# Side-chain edits in a minibinder against a Campylobacter YopX domain protein

The surface covered by this 93-residue helical minibinder was a largely hydrophobic patch on a YopX domain-containing protein from Campylobacter. Strands formed its floor, bordered by the N-terminal tail, a short helix and a cysteine-bearing turn. All structures and effects on binding described here were computed, and none was measured.

Target sequence: MKLQDFDFRVWEVFNKSLVYFNNSNFHSLTNYHFNDDDEVELYSGILDKNHKKIYEGDIIKFKKDIREYTTLKGVVIFEKCCFYVIDESGGYYRLGQIFDIEILGNIHEKKELLNH

Starting binder sequence: NSSSSFEKDLETVISVAEQFLKDLDDDEDDDEDKDEQIVTKFLDKVKKNKRKVKLAKILLPVFIAKKFSTEPLSDKALEKLAKAYDAAMKGLN

Predicted starting complex, target first:
Amino acid sequence: MKLQDFDFRVWEVFNKSLVYFNNSNFHSLTNYHFNDDDEVELYSGILDKNHKKIYEGDIIKFKKDIREYTTLKGVVIFEKCCFYVIDESGGYYRLGQIFDIEILGNIHEKKELLNH
Amino acid sequence: NSSSSFEKDLETVISVAEQFLKDLDDDEDDDEDKDEQIVTKFLDKVKKNKRKVKLAKILLPVFIAKKFSTEPLSDKALEKLAKAYDAAMKGLN
């Protein structure tokens, strides 16, 4: 793996903000202080329908099958070295095997998303 | 500490994480004793100082996530990787 393969974000618990690291700014790690409570969220390697990177902790809507009309909503997780989405009913789906993905937000901002 | 010391630690962790994944991929026989040696080798190189430990906790899962984006794995290969990853992460704590 090369340096250009860096892609992750950090939820800074005390600052309540996301900080993104990729190949264009990986040198920023030189002076970055990680708190033990901060949460690293991995890039899945998959883009949503709007060409946005899907990270661990993102809230997405998606279809479980290409022929399905029903849209599901869930949270992206990384478990056992694999990316899944857990839907609102507790269903588990591999991120690479679902369709029509759109990022709605992330778990750190879901209070605002829930107040529609 | 100086920026050259940090960059040395960063480059070491990158190299060690890459070697860890390569060694696991090259273990075609699924030999658990060999996998344990791979984890031990990784830990010995990383646990030389606290900064390397902290960087490895971040970078090892990043490298694993990238492996999925470039190389589909069988369920058996995923189980092997997950076991080695879990052992490595426990050893870093």
């Amino acid at each position: 793996m090369k340096l250009q393969d860096f892609d992750f974000r950090v939820w800074e618990v005390f600052n309540k903000s996301l900080v993104y690291f990729n190949n264009s700014n990986f040198h920023s790690l030189t002076n970055y202080h990680f708190n033990d409570d901060d949460e690293v969220e991995l890039y899945s390697g998959i883009l949503d329908k709007n060409h946005k990177k899907i990270y661990e902790g993102d809230i997405i809507k998606f279809k479980k099958d290409i022929r399905e009309y029903t849209t599901l909503k869930g949270v992206v997780i990384f478990e056992k070295c694999c990316f899944y989405v857990i839907d609102e009913s507790g269903g588990y789906y591999r991120l690479g095997q679902i369709f029509d993905i759109e990022i709605l937000g992330n778990i750190h901002e879901k209070k605002e998303l829930l107040n529609h | 500490n100086s920026s050259s010391s940090f960059e040395k630690d960063l480059e070491t962790v990158i190299s060690v994480a890459e070697q860890f994944l390569k060694d696991l991929d090259d273990d075609e026989d699924d030999d658990e004793d060999k996998d344990e040696q791979i984890v031990t080798k990784f830990l010995d190189k990383v646990k030389k100082n606290k900064r390397k430990v902290k960087l490895a906790k971040i970078l090892l899962p990043v490298f694993i996530a990238k492996k999925f984006s470039t190389e589909p794995l069988s369920d058996k290969a995923l189980e092997k990787l997950a076991k080695a990853y879990d052992a490595a992460m426990k050893g870093l704590n």

Binder helix 3 ran across the patch, with Ile58, Pro61, Val62 and Ala65 on the strands. Helix 1 reached the target's tail and short helix, while helix 4 met the turn around target Cys81. Each variant was made from the best binder so far, called the parent.

## Ile64 to Lys and Ser69 to Ala

Changing Ile64 to Lys and Ser69 to Ala had a strongly negative predicted effect. Ile64 had packed against target Cys81, whereas Ser69 only grazed target Gly45. The variant could not be placed reliably. A charge in a nonpolar contact seems the likelier cause, although the edits were not separated.

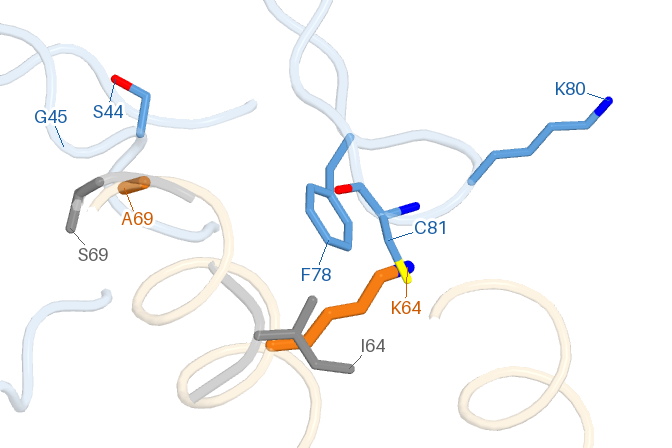
Ile64 to Lys and Ser69 to Ala, laid onto the parent's pose, with old side chains gray, new ones orange and target Ser44, Gly45, Phe78, Lys80 and Cys81 blue. These views use one predicted model apiece and draw its polar contacts as dashes; the text counts only contacts that most of the models share.

## Ile14 to Phe and Lys54 to Trp

The predicted effect of Ile14 to Phe with Lys54 to Trp was neutral, and the parent stayed. On helix 1, Phe14 kept target Leu3 and Phe6 and added Met1 and Lys2. Trp54 still lay against target Phe34 but lacked the lysine's backbone hydrogen bond, and binder Glu18 lost its hold on target Met1. Gains and losses may have cancelled.

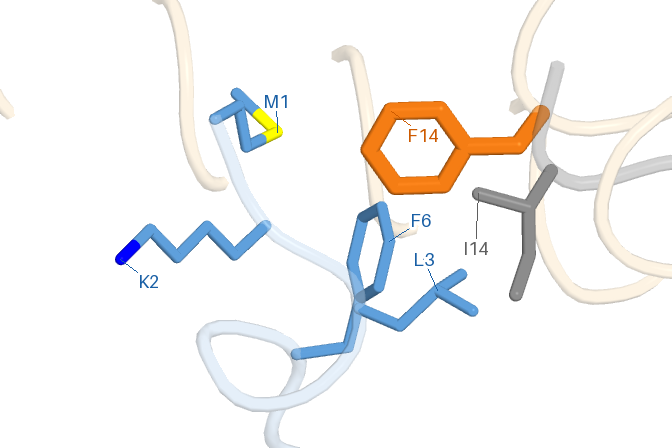
Ile14 to Phe beside target Met1, Lys2, Leu3 and Phe6.

## Pro61 to Phe

On its own, Pro61 to Phe was strongly negative in the prediction. The proline had rested on target Leu42, and no dependable binding mode emerged without it. Helix 3 probably lay too close to the strands here to admit an aromatic ring.

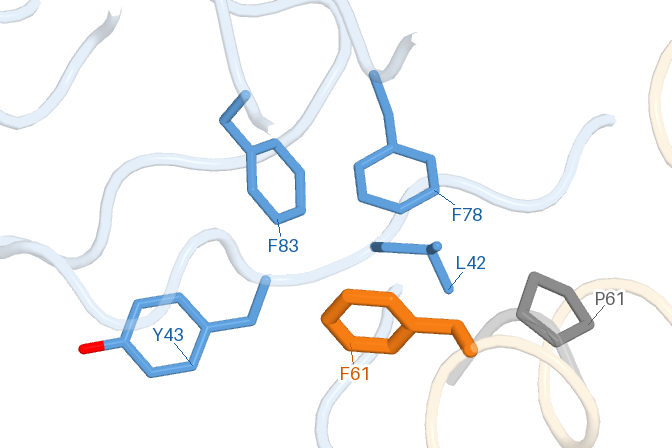
Pro61 to Phe with target Leu42, Tyr43, Phe78 and Phe83.

## Ser3 to Tyr and Ile64 to Phe

Pairing Ser3 to Tyr with Ile64 to Phe gave a negative predicted effect. Ser3 had scarcely reached target Thr30, while Ile64 sat on target Cys81. The variant's placement was uncertain. A rigid ring may fit the turn less well than isoleucine, but the tyrosine could also have contributed.

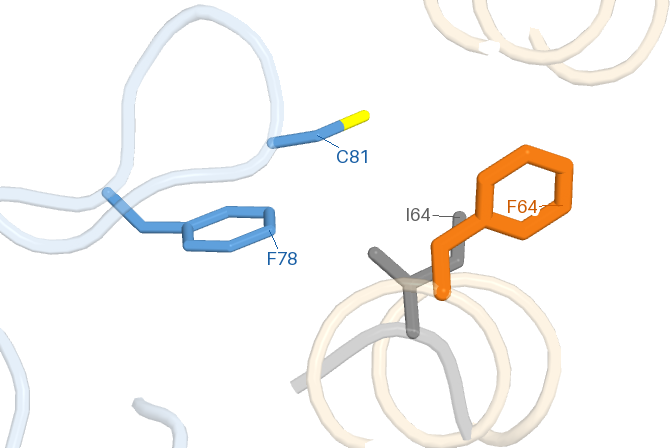
Ile64 to Phe next to target Phe78 and Cys81.

## Leu78 to Val

The predicted effect of Leu78 to Val was negative. This helix 4 leucine had only brushed target Cys81 and Arg94, yet the variant had no well-defined position on the target. Such light contacts do not explain the result; valine's lower helix propensity might.

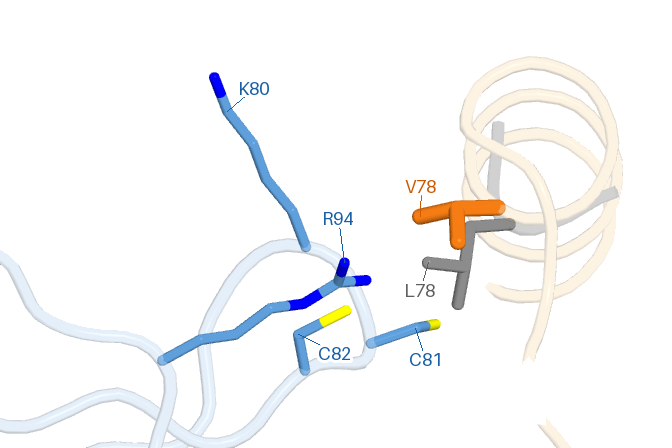
Leu78 to Val near target Lys80, Cys81, Cys82 and Arg94.

## Phe6 to Ala and Lys66 to Gln

Changing binder Phe6 to Ala and Lys66 to Gln had a positive predicted effect, and this variant became the parent. Ala6 gave up target Leu29 but kept Thr30, which binder Leu10 now also reached. Gln66 stayed against target Asp5 without the lysine's salt bridge, and both it and binder Glu18 were out of contact with target Met1. Removing the ring may have let helix 1 settle better, though neither edit can be credited alone.

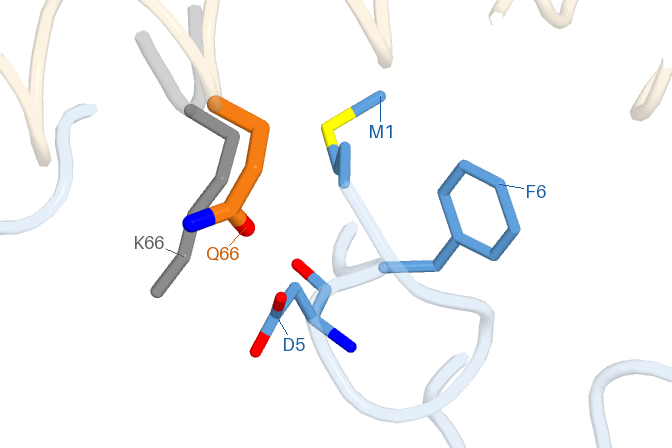
Lys66 to Gln with target Met1, Asp5 and Phe6.

## Ala6 to Thr and Pro61 to Tyr

For Ala6 to Thr with Pro61 to Tyr, the predicted effect was strongly negative. The old residues had touched target Thr30 and Leu42, respectively, and the variant yielded no trustworthy complex. Given the earlier phenylalanine result, crowding at position 61 is the simplest reading.

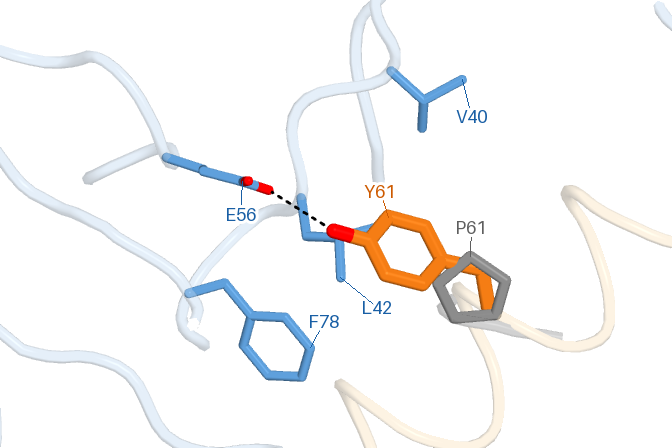
Pro61 to Tyr among target Val40, Leu42, Glu56 and Phe78.

## Ile14 to Trp and Leu78 to Met

Ile14 to Trp and Leu78 to Met together produced a negative predicted effect. In this parent Ile14 only skimmed target Phe26, whereas Trp14 spread over target Met1, Lys2, Leu3 and Phe6. Met78 kept target Cys82 and added Cys81. The extra packing leaves the decline unexplained.

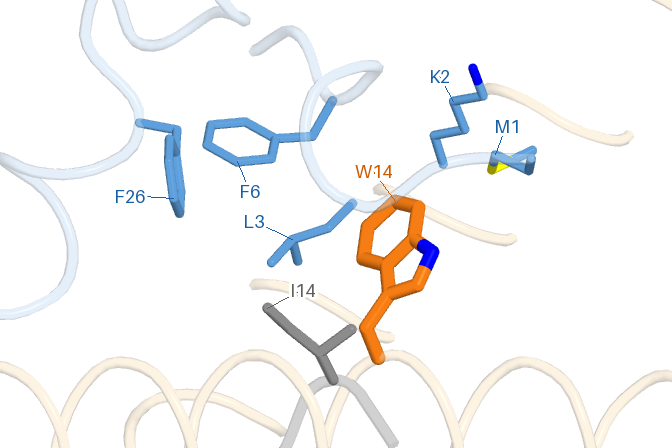
Ile14 to Trp with target Met1, Lys2, Leu3, Phe6 and Phe26.

## Gln66 to Arg and Tyr85 to Glu

The prediction was negative for Gln66 to Arg combined with Tyr85 to Glu. Arg66 restored the salt bridge to target Asp5 and the contact with Met1, while Glu85 remained against target Cys81. A carboxylate may cover that cysteine less well than a ring, or a positive charge at position 66 may be unhelpful despite its partner.

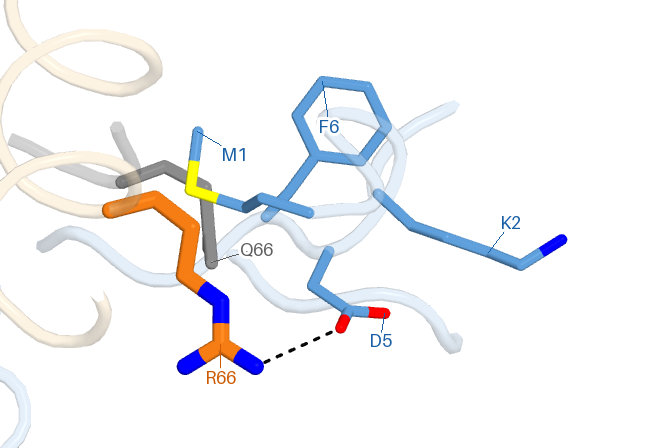
Gln66 to Arg beside target Met1, Lys2, Asp5 and Phe6.

## Phe68 to Val

The single edit Phe68 to Val had a strongly positive predicted effect and was carried forward. The phenylalanine had packed against target Cys82; valine lay on Cys81 instead, and binder Gln66 gained a hydrogen bond to the backbone of target Asp5. The smaller hydrophobic side chain probably let this end of helix 3 seat better between the turn and the tail.

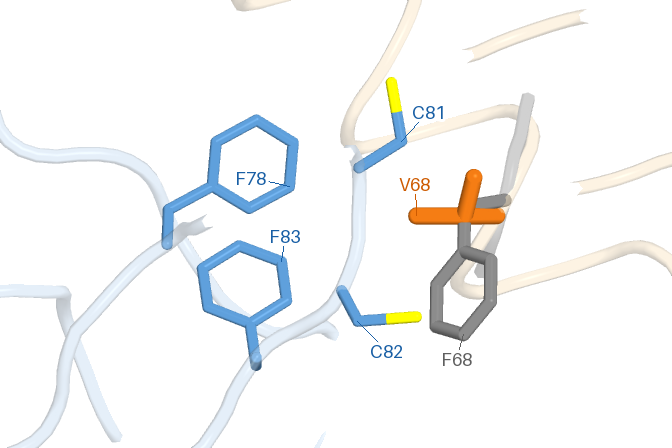
Phe68 to Val with target Phe78, Cys81, Cys82 and Phe83.

## Glu18 to Gln

Glu18 to Gln left predicted binding essentially unchanged and was not kept. The side chain moved from target Lys2 to Met1. Binder Phe63 gained target Phe6, but Val62 and Gln66 lost target Leu3, and the hydrogen bond from Gln66 to target Gln4 disappeared. The charge at position 18 appeared dispensable.

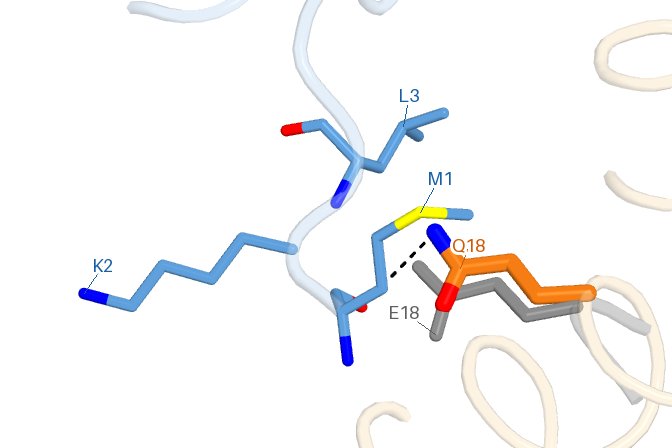
Glu18 to Gln near target Met1, Lys2 and Leu3.

## Val62 to Lys

With Val62 to Lys, the predicted effect was strongly negative. Valine had packed against target Leu3 and Phe8. Lysine kept Leu3, traded Phe8 for Phe6 and hydrogen-bonded to the backbone of target Asp5. Binder Leu59, Ile64 and Ala65 each lost a hydrophobic contact, suggesting that accommodating the long, charged chain disturbed much of helix 3.

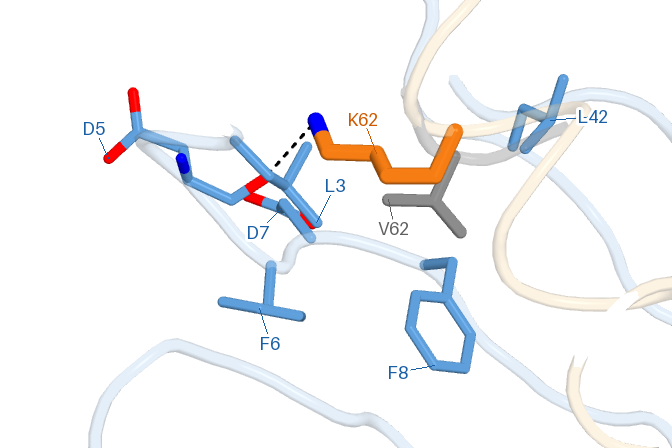
Val62 to Lys among target Leu3, Asp5, Phe6, Asp7, Phe8 and Leu42.

## Val62 to Ile and Ala65 to Tyr

Combining Val62 to Ile with Ala65 to Tyr gave a large negative predicted effect. Ile62 held target Phe8 but lost Leu3. Tyr65 kept target Phe83, left Leu42 and reached Phe78 and Ser44, hydrogen-bonding to the serine's backbone. Binder Ile14, Glu18 and Leu55 also lost contacts, so added bulk at either site may have shifted the binder.

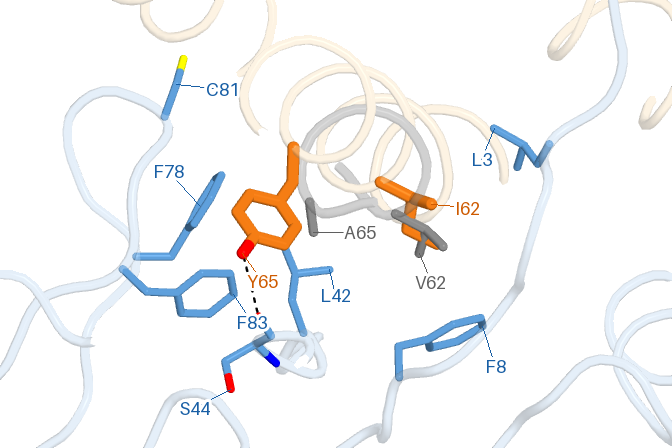
Val62 to Ile and Ala65 to Tyr with target Leu3, Phe8, Leu42, Ser44, Phe78 and Phe83.

## Val62 to Ile and Asp75 to Trp

Val62 to Ile, this time with Asp75 to Trp, was again strongly negative in the prediction. The binder adopted a different pose, with Ile62 on target Phe6 instead of Leu3 and Phe8. Asp75 had been at the edge of contact with target Arg94, and Trp75 found no consistent partner. Ile62 is a suspect in both variants, but it was never tested alone.

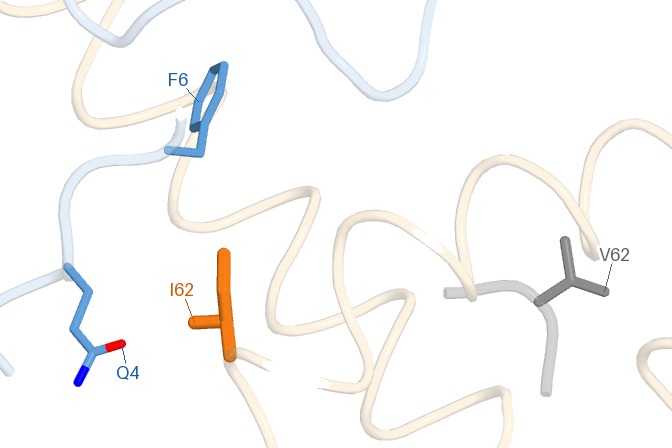
Val62 to Ile beside target Gln4 and Phe6, with the parent laid onto the new pose.

## Ala6 to Gly and Leu81 to Gly

Changing Ala6 to Gly and Leu81 to Gly had a negative predicted effect. Their respective contacts with target Thr30 and Cys81 nearly vanished. Binder Leu78 also lost that cysteine, and Gln66 lost its hydrogen bond to target Gln4. Besides removing packing, the glycines may have loosened their helices.

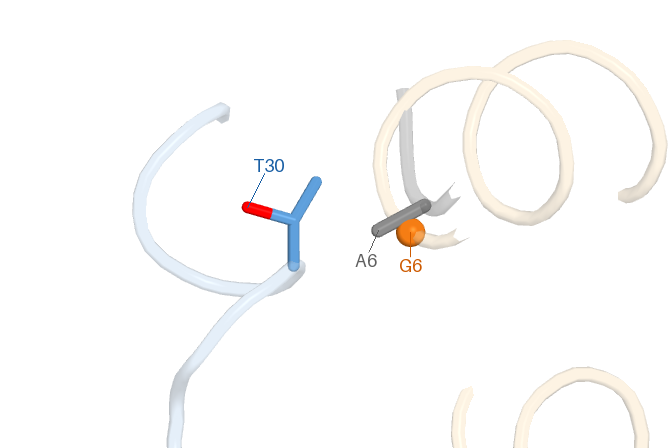
Ala6 to Gly next to target Thr30.

## Ser69 to Asn and Leu78 to Trp

The predicted effect of Ser69 to Asn with Leu78 to Trp was neutral, so the parent stood. Where serine had only grazed target Ser44 and Gly45, Asn69 hydrogen-bonded to the backbone of target Tyr43. Trp78 kept target Cys81 and Cys82 and bonded to the backbone of Lys80. These hydrogen bonds may merely have replaced ones to water.

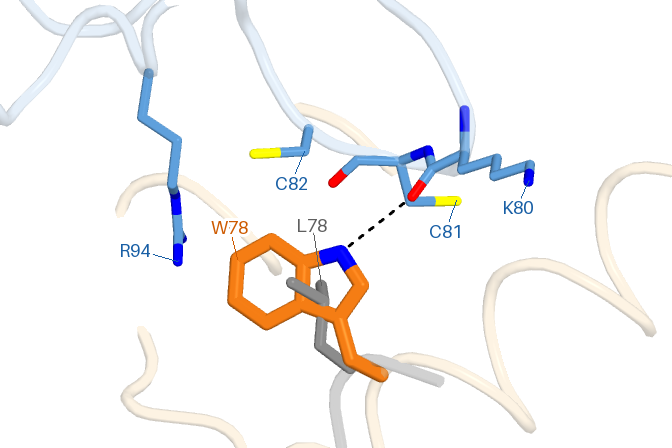
Leu78 to Trp with target Lys80, Cys81, Cys82 and Arg94.

## Phe6 to Ala, Lys66 to Gln and Phe68 to Val together

The best design carried Phe6 to Ala, Lys66 to Gln and Phe68 to Val, and their predicted effect relative to the start was strongly positive.

Final binder sequence: NSSSSAEKDLETVISVAEQFLKDLDDDEDDDEDKDEQIVTKFLDKVKKNKRKVKLAKILLPVFIAQKVSTEPLSDKALEKLAKAYDAAMKGLN

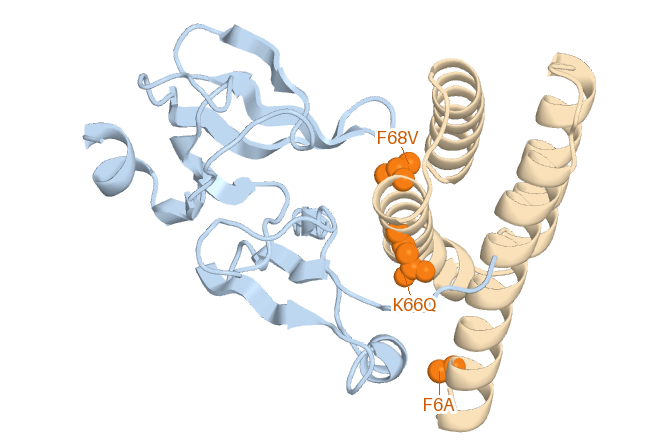
The final complex, with the target pale blue, the binder pale orange and the side chains that differ from the start as orange spheres.

The predictions favored a close-fitting, hydrophobic helix 3. Binder Ile58 covered target Phe8, Phe34 and Val40; Val62 met target Leu3 and Phe8; and the small Pro61 and Ala65 shared target Leu42. Around target Cys81, they favored aliphatic Ile64 and compact Val68, supported by Leu78, Leu81, Ala82 and Tyr85 from helix 4. At the edges, the preferred pairing was a small Ala6 against target Thr30 and a neutral Gln66 hydrogen-bonded to the backbone of target Gln4 and Asp5.

Single edits argued against an aromatic ring at binder position 61 or 68, lysine at 62 and valine at 78. Paired edits cast less certain doubt on lysine or phenylalanine at 64, extra bulk at 62 and 65, glutamate at 85 and glycine in the contacting helices. Overall, the predictions favored compact nonpolar side chains at the center, and an added contact, salt bridge or hydrogen bond was no assurance of better predicted binding.